The target is the Piso0_005737 protein of Pichia sorbitophila.

Target sequence: MILTCRSLDPQYVMRNETQVKSLEIDEVTWQAIITASLRKLYGIFGEASHFDLVQVFNNDPRLQAIIRIHYADESKFINSLMAYTFKLNRFTGGDIEASSHVKVIEILPD

Starting nanobody binder, numbered sequentially along its chain: QVQLVESGGGLVQAGDSLRLSCAASGLTSDIIAMGWFRQAPGREREFVASIVLIVDRTYGTDSVKGRFAISRDNAKNTMYLQMNSLKPEDTAVYYCAADDLDNTSSDYAYWGQGTQVTVSS

The predicted pose of the binder on its target:
Amino acid sequence: MILTCRSLDPQYVMRNETQVKSLEIDEVTWQAIITASLRKLYGIFGEASHFDLVQVFNNDPRLQAIIRIHYADESKFINSLMAYTFKLNRFTGGDIEASSHVKVIEILPD
Amino acid sequence: QVQLVESGGGLVQAGDSLRLSCAASGLTSDIIAMGWFRQAPGREREFVASIVLIVDRTYGTDSVKGRFAISRDNAKNTMYLQMNSLKPEDTAVYYCAADDLDNTSSDYAYWGQGTQVTVSS
């Protein structure tokens, strides 16, 4: 799966453009966001789901990640990521917040 | 039920150090962030520092960077704010806050009652 983190508040992004454009999401933060999404929808069984964080992009493209999952878990990950809205700074830290969600850009055959 | 209680505030001189404590109870694994905020008279509440609990990463606002340090003791369920080189501008009520994975509000979900810090010149 190719994932991106997107803001749900374009006016906030416009008002805070410099700070938002400098945001980075590293591997550990991606793992935390994905785990929280799974926990919210499926509880502790969701949280125990295995995935590999293959690559993280913060410069070109920005705020994207590639994960590897078992193909049988595809719907579980899609549903969890699609259902979870969060304030980005609760995972990245700091005082700059953006209501965000993870969008699945592409699902690749392994 | 999440409850947060601040302590350690007081009256100090400019240049002094002070450590605030936030005793937390009822924390669950759904609590993903904790932080310190402050509000001076006639001003809006402002962010001071935070811990992202899942990754144990700290962040502080520019005005306190290098002077204040946030930390926690998991065994005691206590968060700390170490304040060094205090300035009169740091005079405020300091609040401990916590947020869960479900909260989509700009405000953190849980707040303490605050502790007063007064820095005289």

All structures and binding effects described here are predicted by computer, and none is a laboratory measurement.

Q: Ile32, in the binder's CDR1, packs against the target's Arg90 and Phe91. How does the mutant Ile32→Leu compare with the parent sequence, meaning the best design so far?

A: The mutation is predicted to be neutral, and the parent is kept. Leucine still touches Phe91 but leaves Arg90, and binder Ser29 loses its hydrogen bond to target Arg39. A hydrophobic side chain of the same size seems to serve about as well.

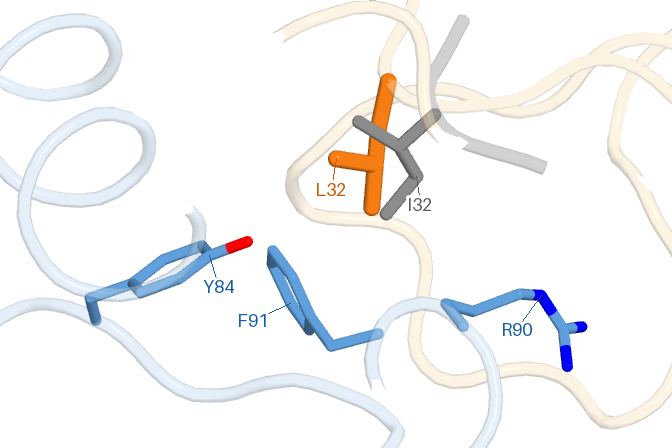
Ile32→Leu near target Tyr84, Arg90 and Phe91, with the old side chain in gray, the new one in orange and target residues in blue. Throughout, dashed lines are the polar contacts of just the one model drawn; only those that persist from model to model count as bonds in the text.

Q: Arg57 in CDR2 forms a salt bridge with target Asp26, while Thr104 in CDR3 grazes target Thr85 and Lys87. What happens with Arg57→Ser plus Thr104→Tyr?

A: This mutant scores below the parent, and the model cannot place it reliably on the target. Serine cannot form the salt bridge and tyrosine needs more room than threonine, so either could be responsible.

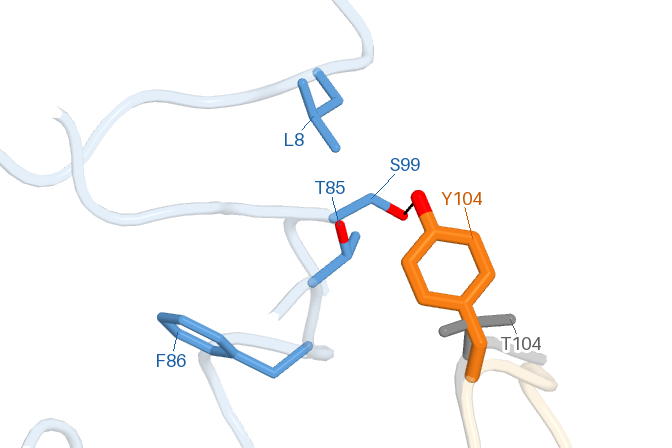
Thr104→Tyr with target Leu8, Thr85, Phe86 and Ser99.

Q: Leu101 in CDR3 lies against target Arg39, Lys40 and Tyr84, and its backbone hydrogen-bonds to Tyr84. What if Leu101→Pro is combined with Arg57→Gln, at the bridge to target Asp26?

A: The mutant is far less likely to bind, by the model, and its position is uncertain. Glutamine lacks arginine's charge, while proline restricts the loop and has no backbone NH to donate. Their effects cannot be separated.

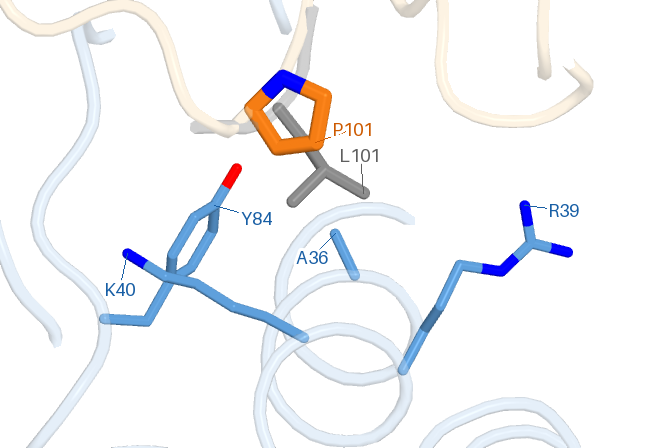
Leu101→Pro, laid onto the parent's pose, with target Ala36, Arg39, Lys40 and Tyr84.

Q: Tyr59 in CDR2 rests on the target's loop at Gly93 and Gly94. What does Tyr59→Asp do?

A: It is predicted to be strongly deleterious, with no dependable binding geometry. Glycines leave the backbone exposed, which suits a flat ring. Aspartate probably gives up that packing while bringing negative charge near target Asp95.

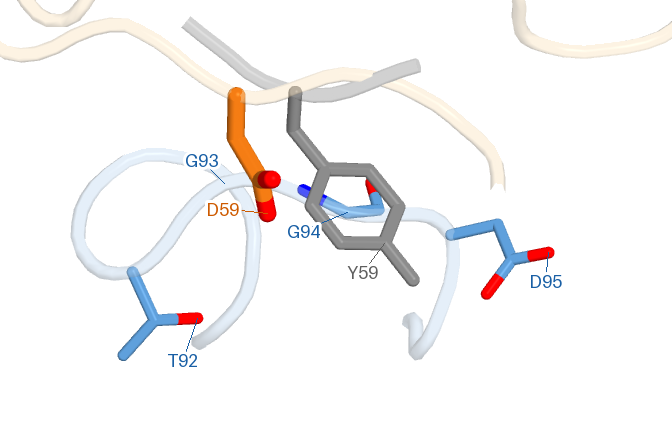
Tyr59→Asp with target Thr92, Gly93, Gly94 and Asp95.

Q: Ser29 in CDR1 hydrogen-bonds to target Arg39, and binder Arg57 pairs with target Asp26. How do Ser29→Asp and Arg57→Tyr fare together?

A: The predicted effect is strongly negative, and no convincing complex emerges. Aspartate could in principle pair with Arg39, but tyrosine cannot replace the charge at 57. Every mutant lacking Arg57 so far has scored lower, which hints that its bridge matters, though each has carried a second mutation.

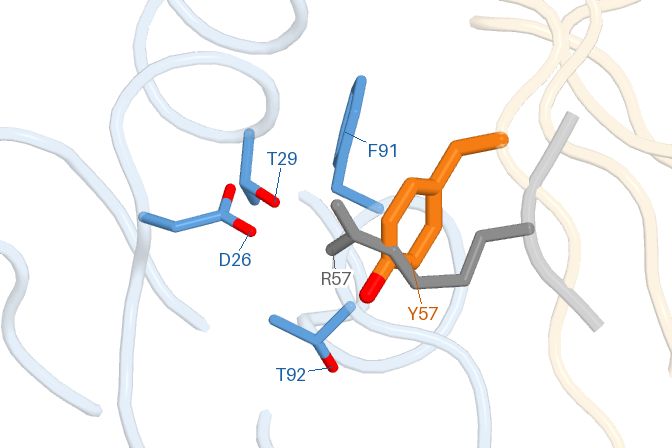
Arg57→Tyr with target Asp26, Thr29, Phe91 and Thr92.

Q: Ala33 in CDR1 touches target Arg90. Ser106 in CDR3 makes a backbone hydrogen bond with that arginine and also hydrogen-bonds to target Glu97. What is the effect of Ala33→Val with Ser106→Asp?

A: The mutant scores far above the parent, and both mutations pass into the new parent sequence. Val33 stays against Arg90. Asp106 keeps the backbone bond and gains a salt bridge to target Lys87, although it lies against the like-charged Glu97.

Elsewhere, binder Ile54 gains packing on the target's helix at Thr35 and Ala36, and binder Val55 reaches Ala32. In CDR1, Ser29 and Asp30 lose their bonds to Arg39, and Ile32 leaves Arg90. The new bridge and fuller packing plausibly outweigh these losses, but neither mutation can be credited alone.

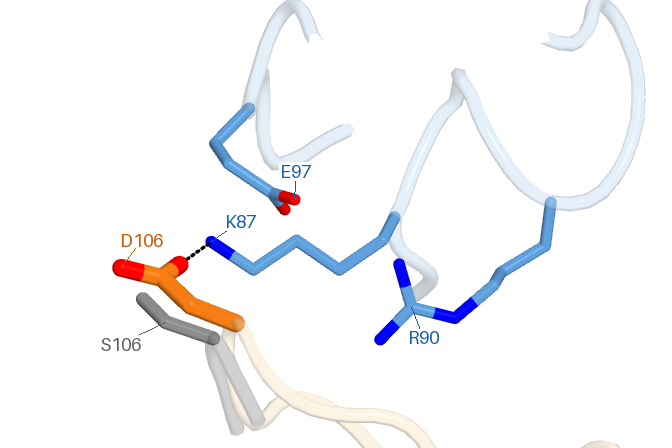
Ser106→Asp with target Lys87, Arg90 and Glu97.

Q: Val55 in CDR2 sits against Val28 and Ala32 of the target's helix. What follows from Val55→Tyr?

A: The mutation is predicted to be highly damaging, and the model finds no trustworthy fit. Valine lies close against small helix side chains, where a tyrosine ring is probably too large.

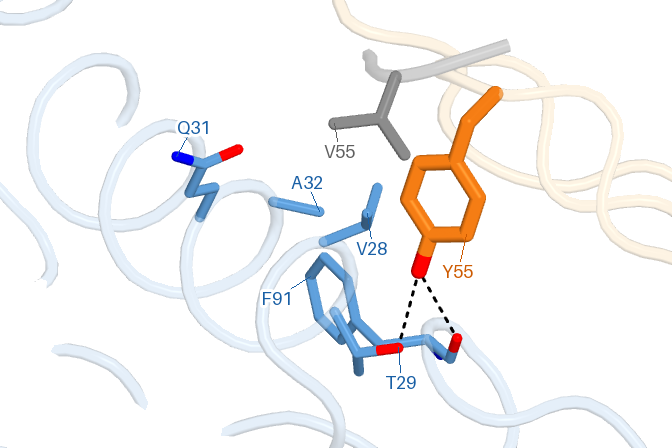
Val55→Tyr with target Val28, Thr29, Gln31, Ala32 and Phe91.

Q: Asn103 in CDR3 only brushes target Arg90. How does Asn103→Ser compare with the parent?

A: The mutant is less likely to bind, by the model. Serine makes just a glancing contact, with target Phe86. Such marginal contacts do not explain the result, though asparagine may help shape the loop.

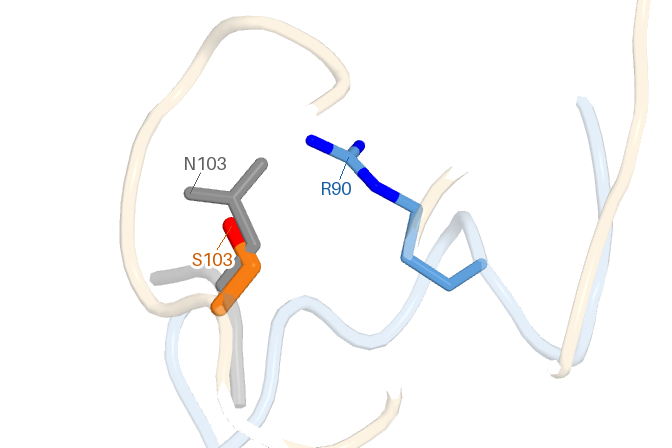
Asn103→Ser with target Arg90.

Q: Asp99 in CDR3 packs against target Arg90 and forms a salt bridge with it. Binder Arg57 bridges to target Asp26 and now also touches Val28. What comes of Arg57→Ser plus Asp99→Val?

A: The mutant scores far below the parent and cannot be positioned with confidence. Neither new side chain is charged, so both salt bridges become impossible. That is a likely cause, although the share of each is unknown.

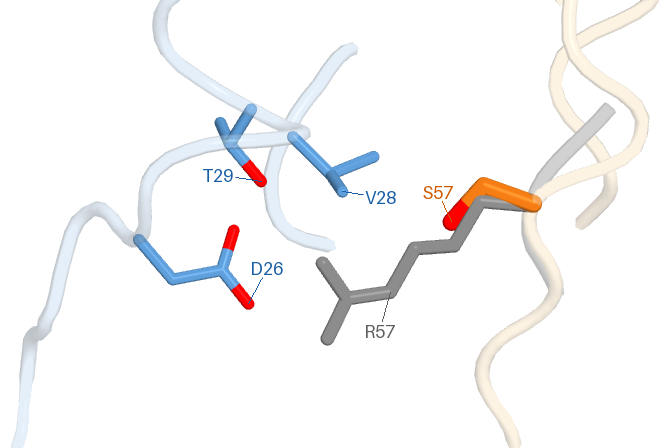
Arg57→Ser, laid onto the parent's pose, with target Asp26, Val28 and Thr29.

Q: Binder Val55 covers target Val28 and Ala32. What does Val55→Ala do?

A: The predicted effect is negative. Alanine scarcely reaches Val28. Binder Tyr59 also shifts, losing its hydrogen bonds to target Thr29 and the Phe91 backbone, along with its packing on Phe91. It picks up Gly94, and the binder's framework residue Phe47 picks up target Asp95. Taken with the tyrosine mutant, this suggests that position 55 needs enough bulk to meet the helix without crowding it.

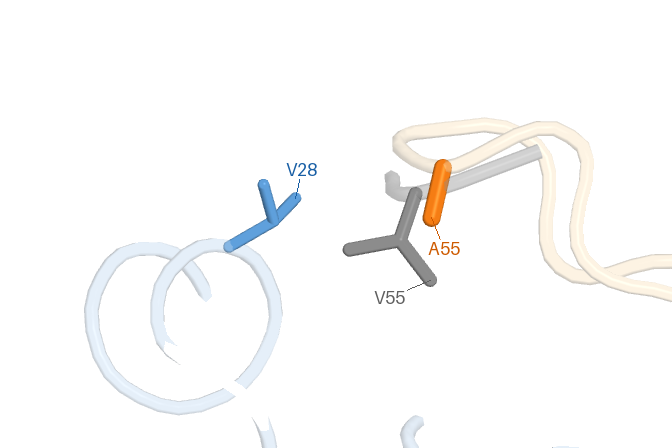
Val55→Ala with target Val28, the parent laid onto the mutant's pose.

Q: What happens when Asp99→Gln is the only mutation, at the binder residue that packs and forms a salt bridge with target Arg90?

A: It is predicted to be strongly deleterious, leaving the binding mode unresolved. Glutamine can hydrogen-bond, but it is longer and uncharged. The result suggests that Arg90 needs a short acidic partner here, and that polarity alone is not enough.

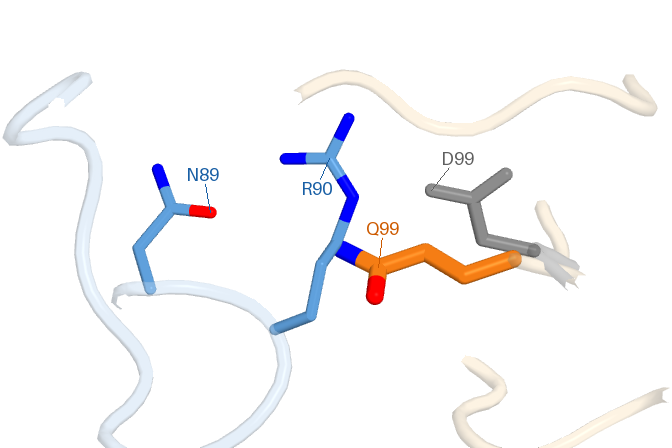
Asp99→Gln, laid onto the parent's pose, with target Asn89 and Arg90.

Q: Val52 in CDR2 makes a hydrophobic contact with target Phe91. How does Val52→Phe fare?

A: By the model, this mutant is much less likely to bind, and it has no well-defined placement. Aromatic rings can pack well together, but a space that fits valine probably cannot take a phenyl ring.

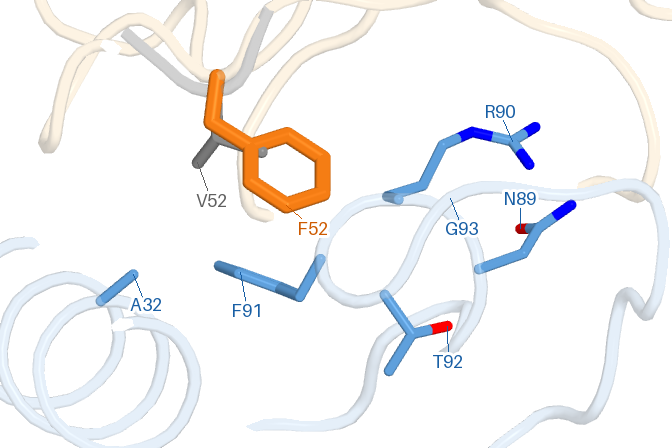
Val52→Phe with target Ala32, Asn89, Arg90, Phe91, Thr92 and Gly93.

Q: In CDR3, Asp106 bridges to target Lys87 and lies against Glu97, and both it and Asp107 make backbone hydrogen bonds with target Arg90. What is the effect of Asp106→Tyr plus Asp107→Trp?

A: The pair is predicted to be damaging. The backbone bonds survive and Tyr106 packs on Glu97, but the Lys87 bridge disappears and binder Leu101 loses its packing on target Tyr84. The rings apparently add too little to repay those losses, and either mutation may contribute.

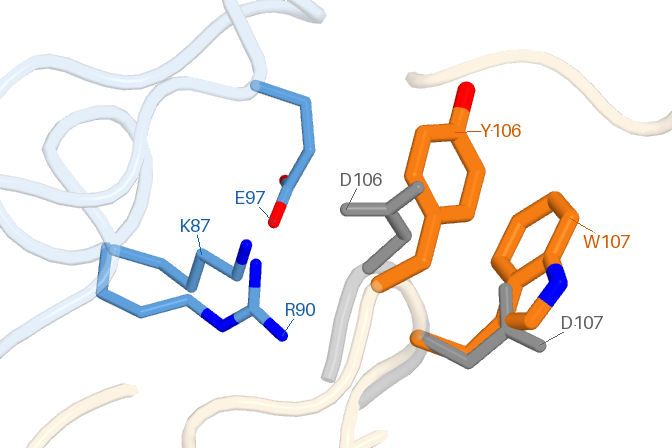
Asp106→Tyr and Asp107→Trp with target Lys87, Arg90 and Glu97.

Q: What does Asp106→Pro do by itself, at the binder position that contacts target Lys87, Arg90 and Glu97?

A: The mutant scores below the parent. Proline retains the backbone bond with Arg90 but loses the Lys87 bridge and the Glu97 contact. Aspartate thus seems worth having despite its acidic neighbour, although proline's rigidity could also play a part.

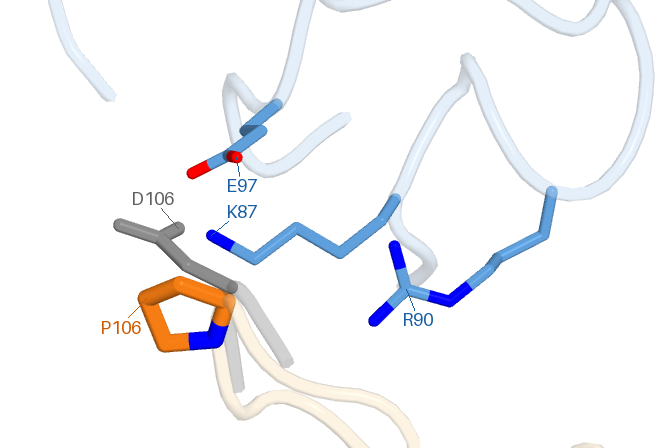
Asp106→Pro with target Lys87, Arg90 and Glu97.

Q: Binder Thr104 now packs on target Thr85, and binder Asp106 pairs with target Lys87. How does Thr104→Tyr with Asp106→Ser turn out?

A: The predicted effect is large and negative. Tyr104 stays on Thr85 and adds a hydrogen bond to target Lys40. Ser106 bonds to Arg90 and Glu97 as in the starting design, but the Lys87 bridge is gone, as is binder Leu101's backbone bond to target Tyr84. Losing the bridge fits the other results at 106, though the tyrosine may share the blame.

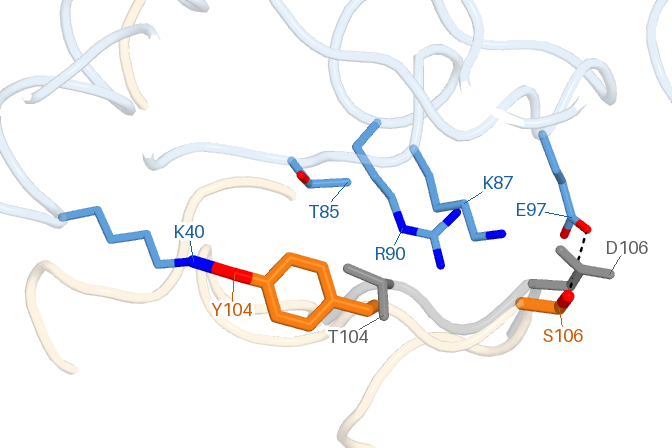
Asp106→Ser and Thr104→Tyr with target Lys40, Thr85, Lys87, Arg90 and Glu97.

Q: In the current parent, Tyr59 hydrogen-bonds to target Thr29 and the Phe91 backbone, and packs along Phe91, Thr92 and Gly93. What does Tyr59→His do?

A: It is predicted to be highly beneficial, and this mutant becomes the parent sequence. Histidine gives up the Thr29 bond and the Phe91 packing, but hydrogen-bonds to the backbone of both Phe91 and Thr92 while still resting on Thr92 and Gly93. Binder Phe47 gains a backbone hydrogen bond with target Asp95, while binder Leu101 loses its bond to Tyr84. A compact polar ring probably suits this exposed backbone, keeping a flat packing surface that aspartate lacks.

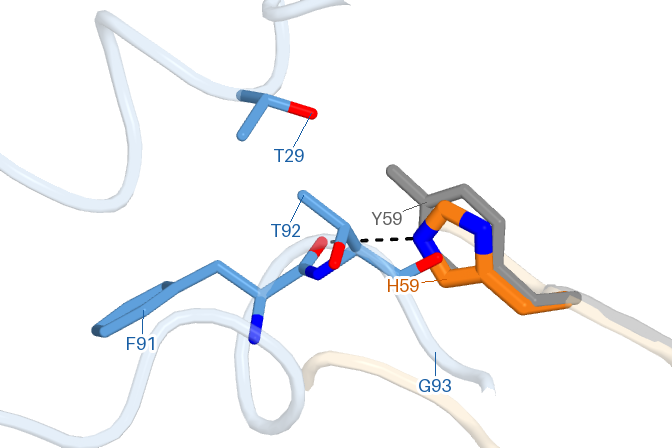
Tyr59→His with target Thr29, Phe91, Thr92 and Gly93.

Q: Binder Ile32 leans on target Phe91. How does Ile32→Arg compare with the parent?

A: The mutant scores far below it, and the model settles on no reliable arrangement. Arginine brings a long, charged side chain to a hydrophobic contact near target Arg39 and Arg90, where repulsion is likely. That fits the earlier tolerance of leucine.

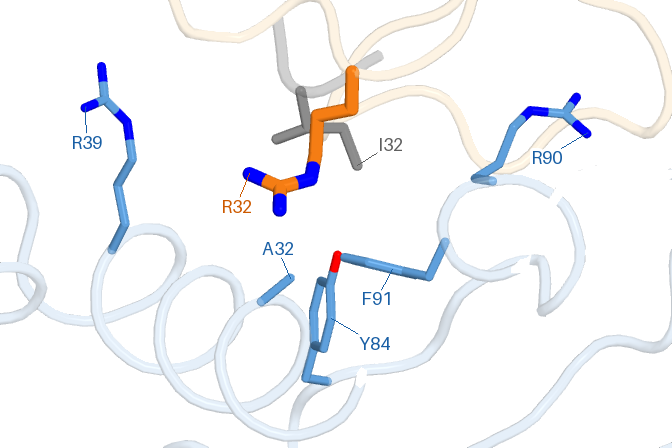
Ile32→Arg with target Ala32, Arg39, Tyr84, Arg90 and Phe91.

Q: Binder His59 bonds to the backbone of target Phe91 and Thr92, and binder Leu101 packs among target Arg39, Lys40 and Tyr84. What results from His59→Asn plus Leu101→Asp?

A: The combination is predicted to be deleterious. Asn59 keeps the Phe91 bond and the packing on Thr92 and Gly93, but loses the Thr92 bond. Asp101 packs and forms a salt bridge with Lys40 while leaving Arg39 and Tyr84. Binder Ile54 trades target Ala32 for Arg39, and binder Asn103 gains packing on target Phe86 and a backbone bond with Lys87. These gains apparently fall short of the losses, which cannot be pinned on one mutation.

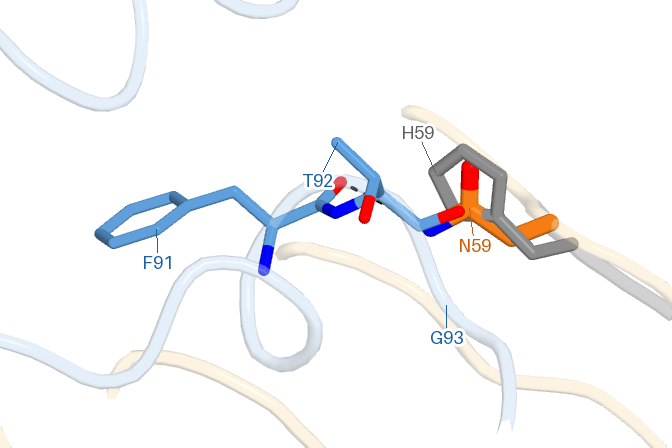
His59→Asn with target Phe91, Thr92 and Gly93.

Q: Tyr108 in CDR3 lies against target Arg90. What is the effect of Tyr108→Pro?

A: The mutation is predicted to be severely damaging. Proline hardly reaches Arg90, and the drop comes even though binder Ile54 gains contact with target Arg39 and binder Leu101 regains its backbone bond to Tyr84. Aromatic rings pack favorably against arginine, so losing this one is a likely cause, perhaps along with strain in the loop.

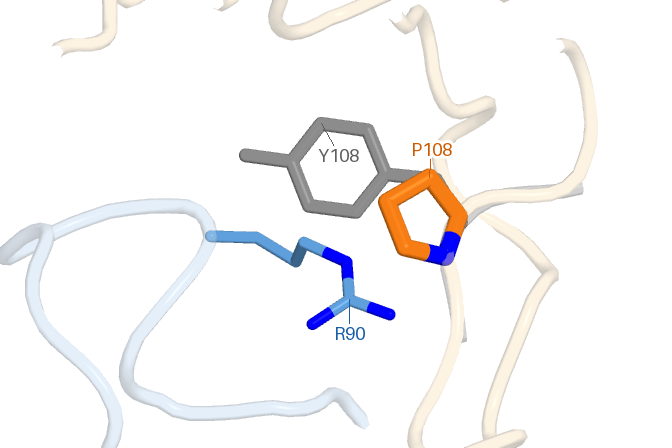
Tyr108→Pro with target Arg90.

The best design overall carries Ala33→Val, Tyr59→His and Ser106→Asp. It scores far above the starting design, and its interface is predicted with confidence.

Final sequence: QVQLVESGGGLVQAGDSLRLSCAASGLTSDIIVMGWFRQAPGREREFVASIVLIVDRTHGTDSVKGRFAISRDNAKNTMYLQMNSLKPEDTAVYYCAADDLDNTSDDYAYWGQGTQVTVSS

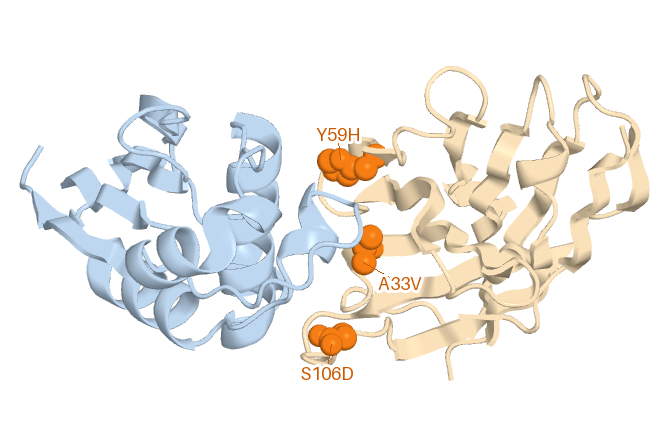
The final complex, with the target in pale blue, the binder in pale orange and the side chains that differ from the start as orange spheres.

The predictions favor a binder that surrounds the target's Arg90, with an acid at binder position 99, an aromatic ring at 108, valine alongside at 33 and backbone hydrogen bonds from 105 to 107. They favor aspartate at 106 to meet target Lys87, and histidine at 59 to bond with the backbone of Phe91 and Thr92. Moderately sized hydrophobic side chains suit positions 32 and 52 against target Phe91, and position 55 against the helix at Val28 and Ala32.

Arg57, paired with target Asp26, and Leu101, against Arg39, Lys40 and Tyr84, also look worth keeping, though neither was mutated alone. Ile54 on the helix, Asp102 at Lys40 and Phe47 on the loop from Gly93 to Asp95 add modelled contacts that were never tested by mutation.

The predictions argue against large rings at 52 and 55, alanine at 55, arginine at 32, aspartate at 59, serine at 103, proline at 106 or 108, and removing the negative charge at 99 or 106.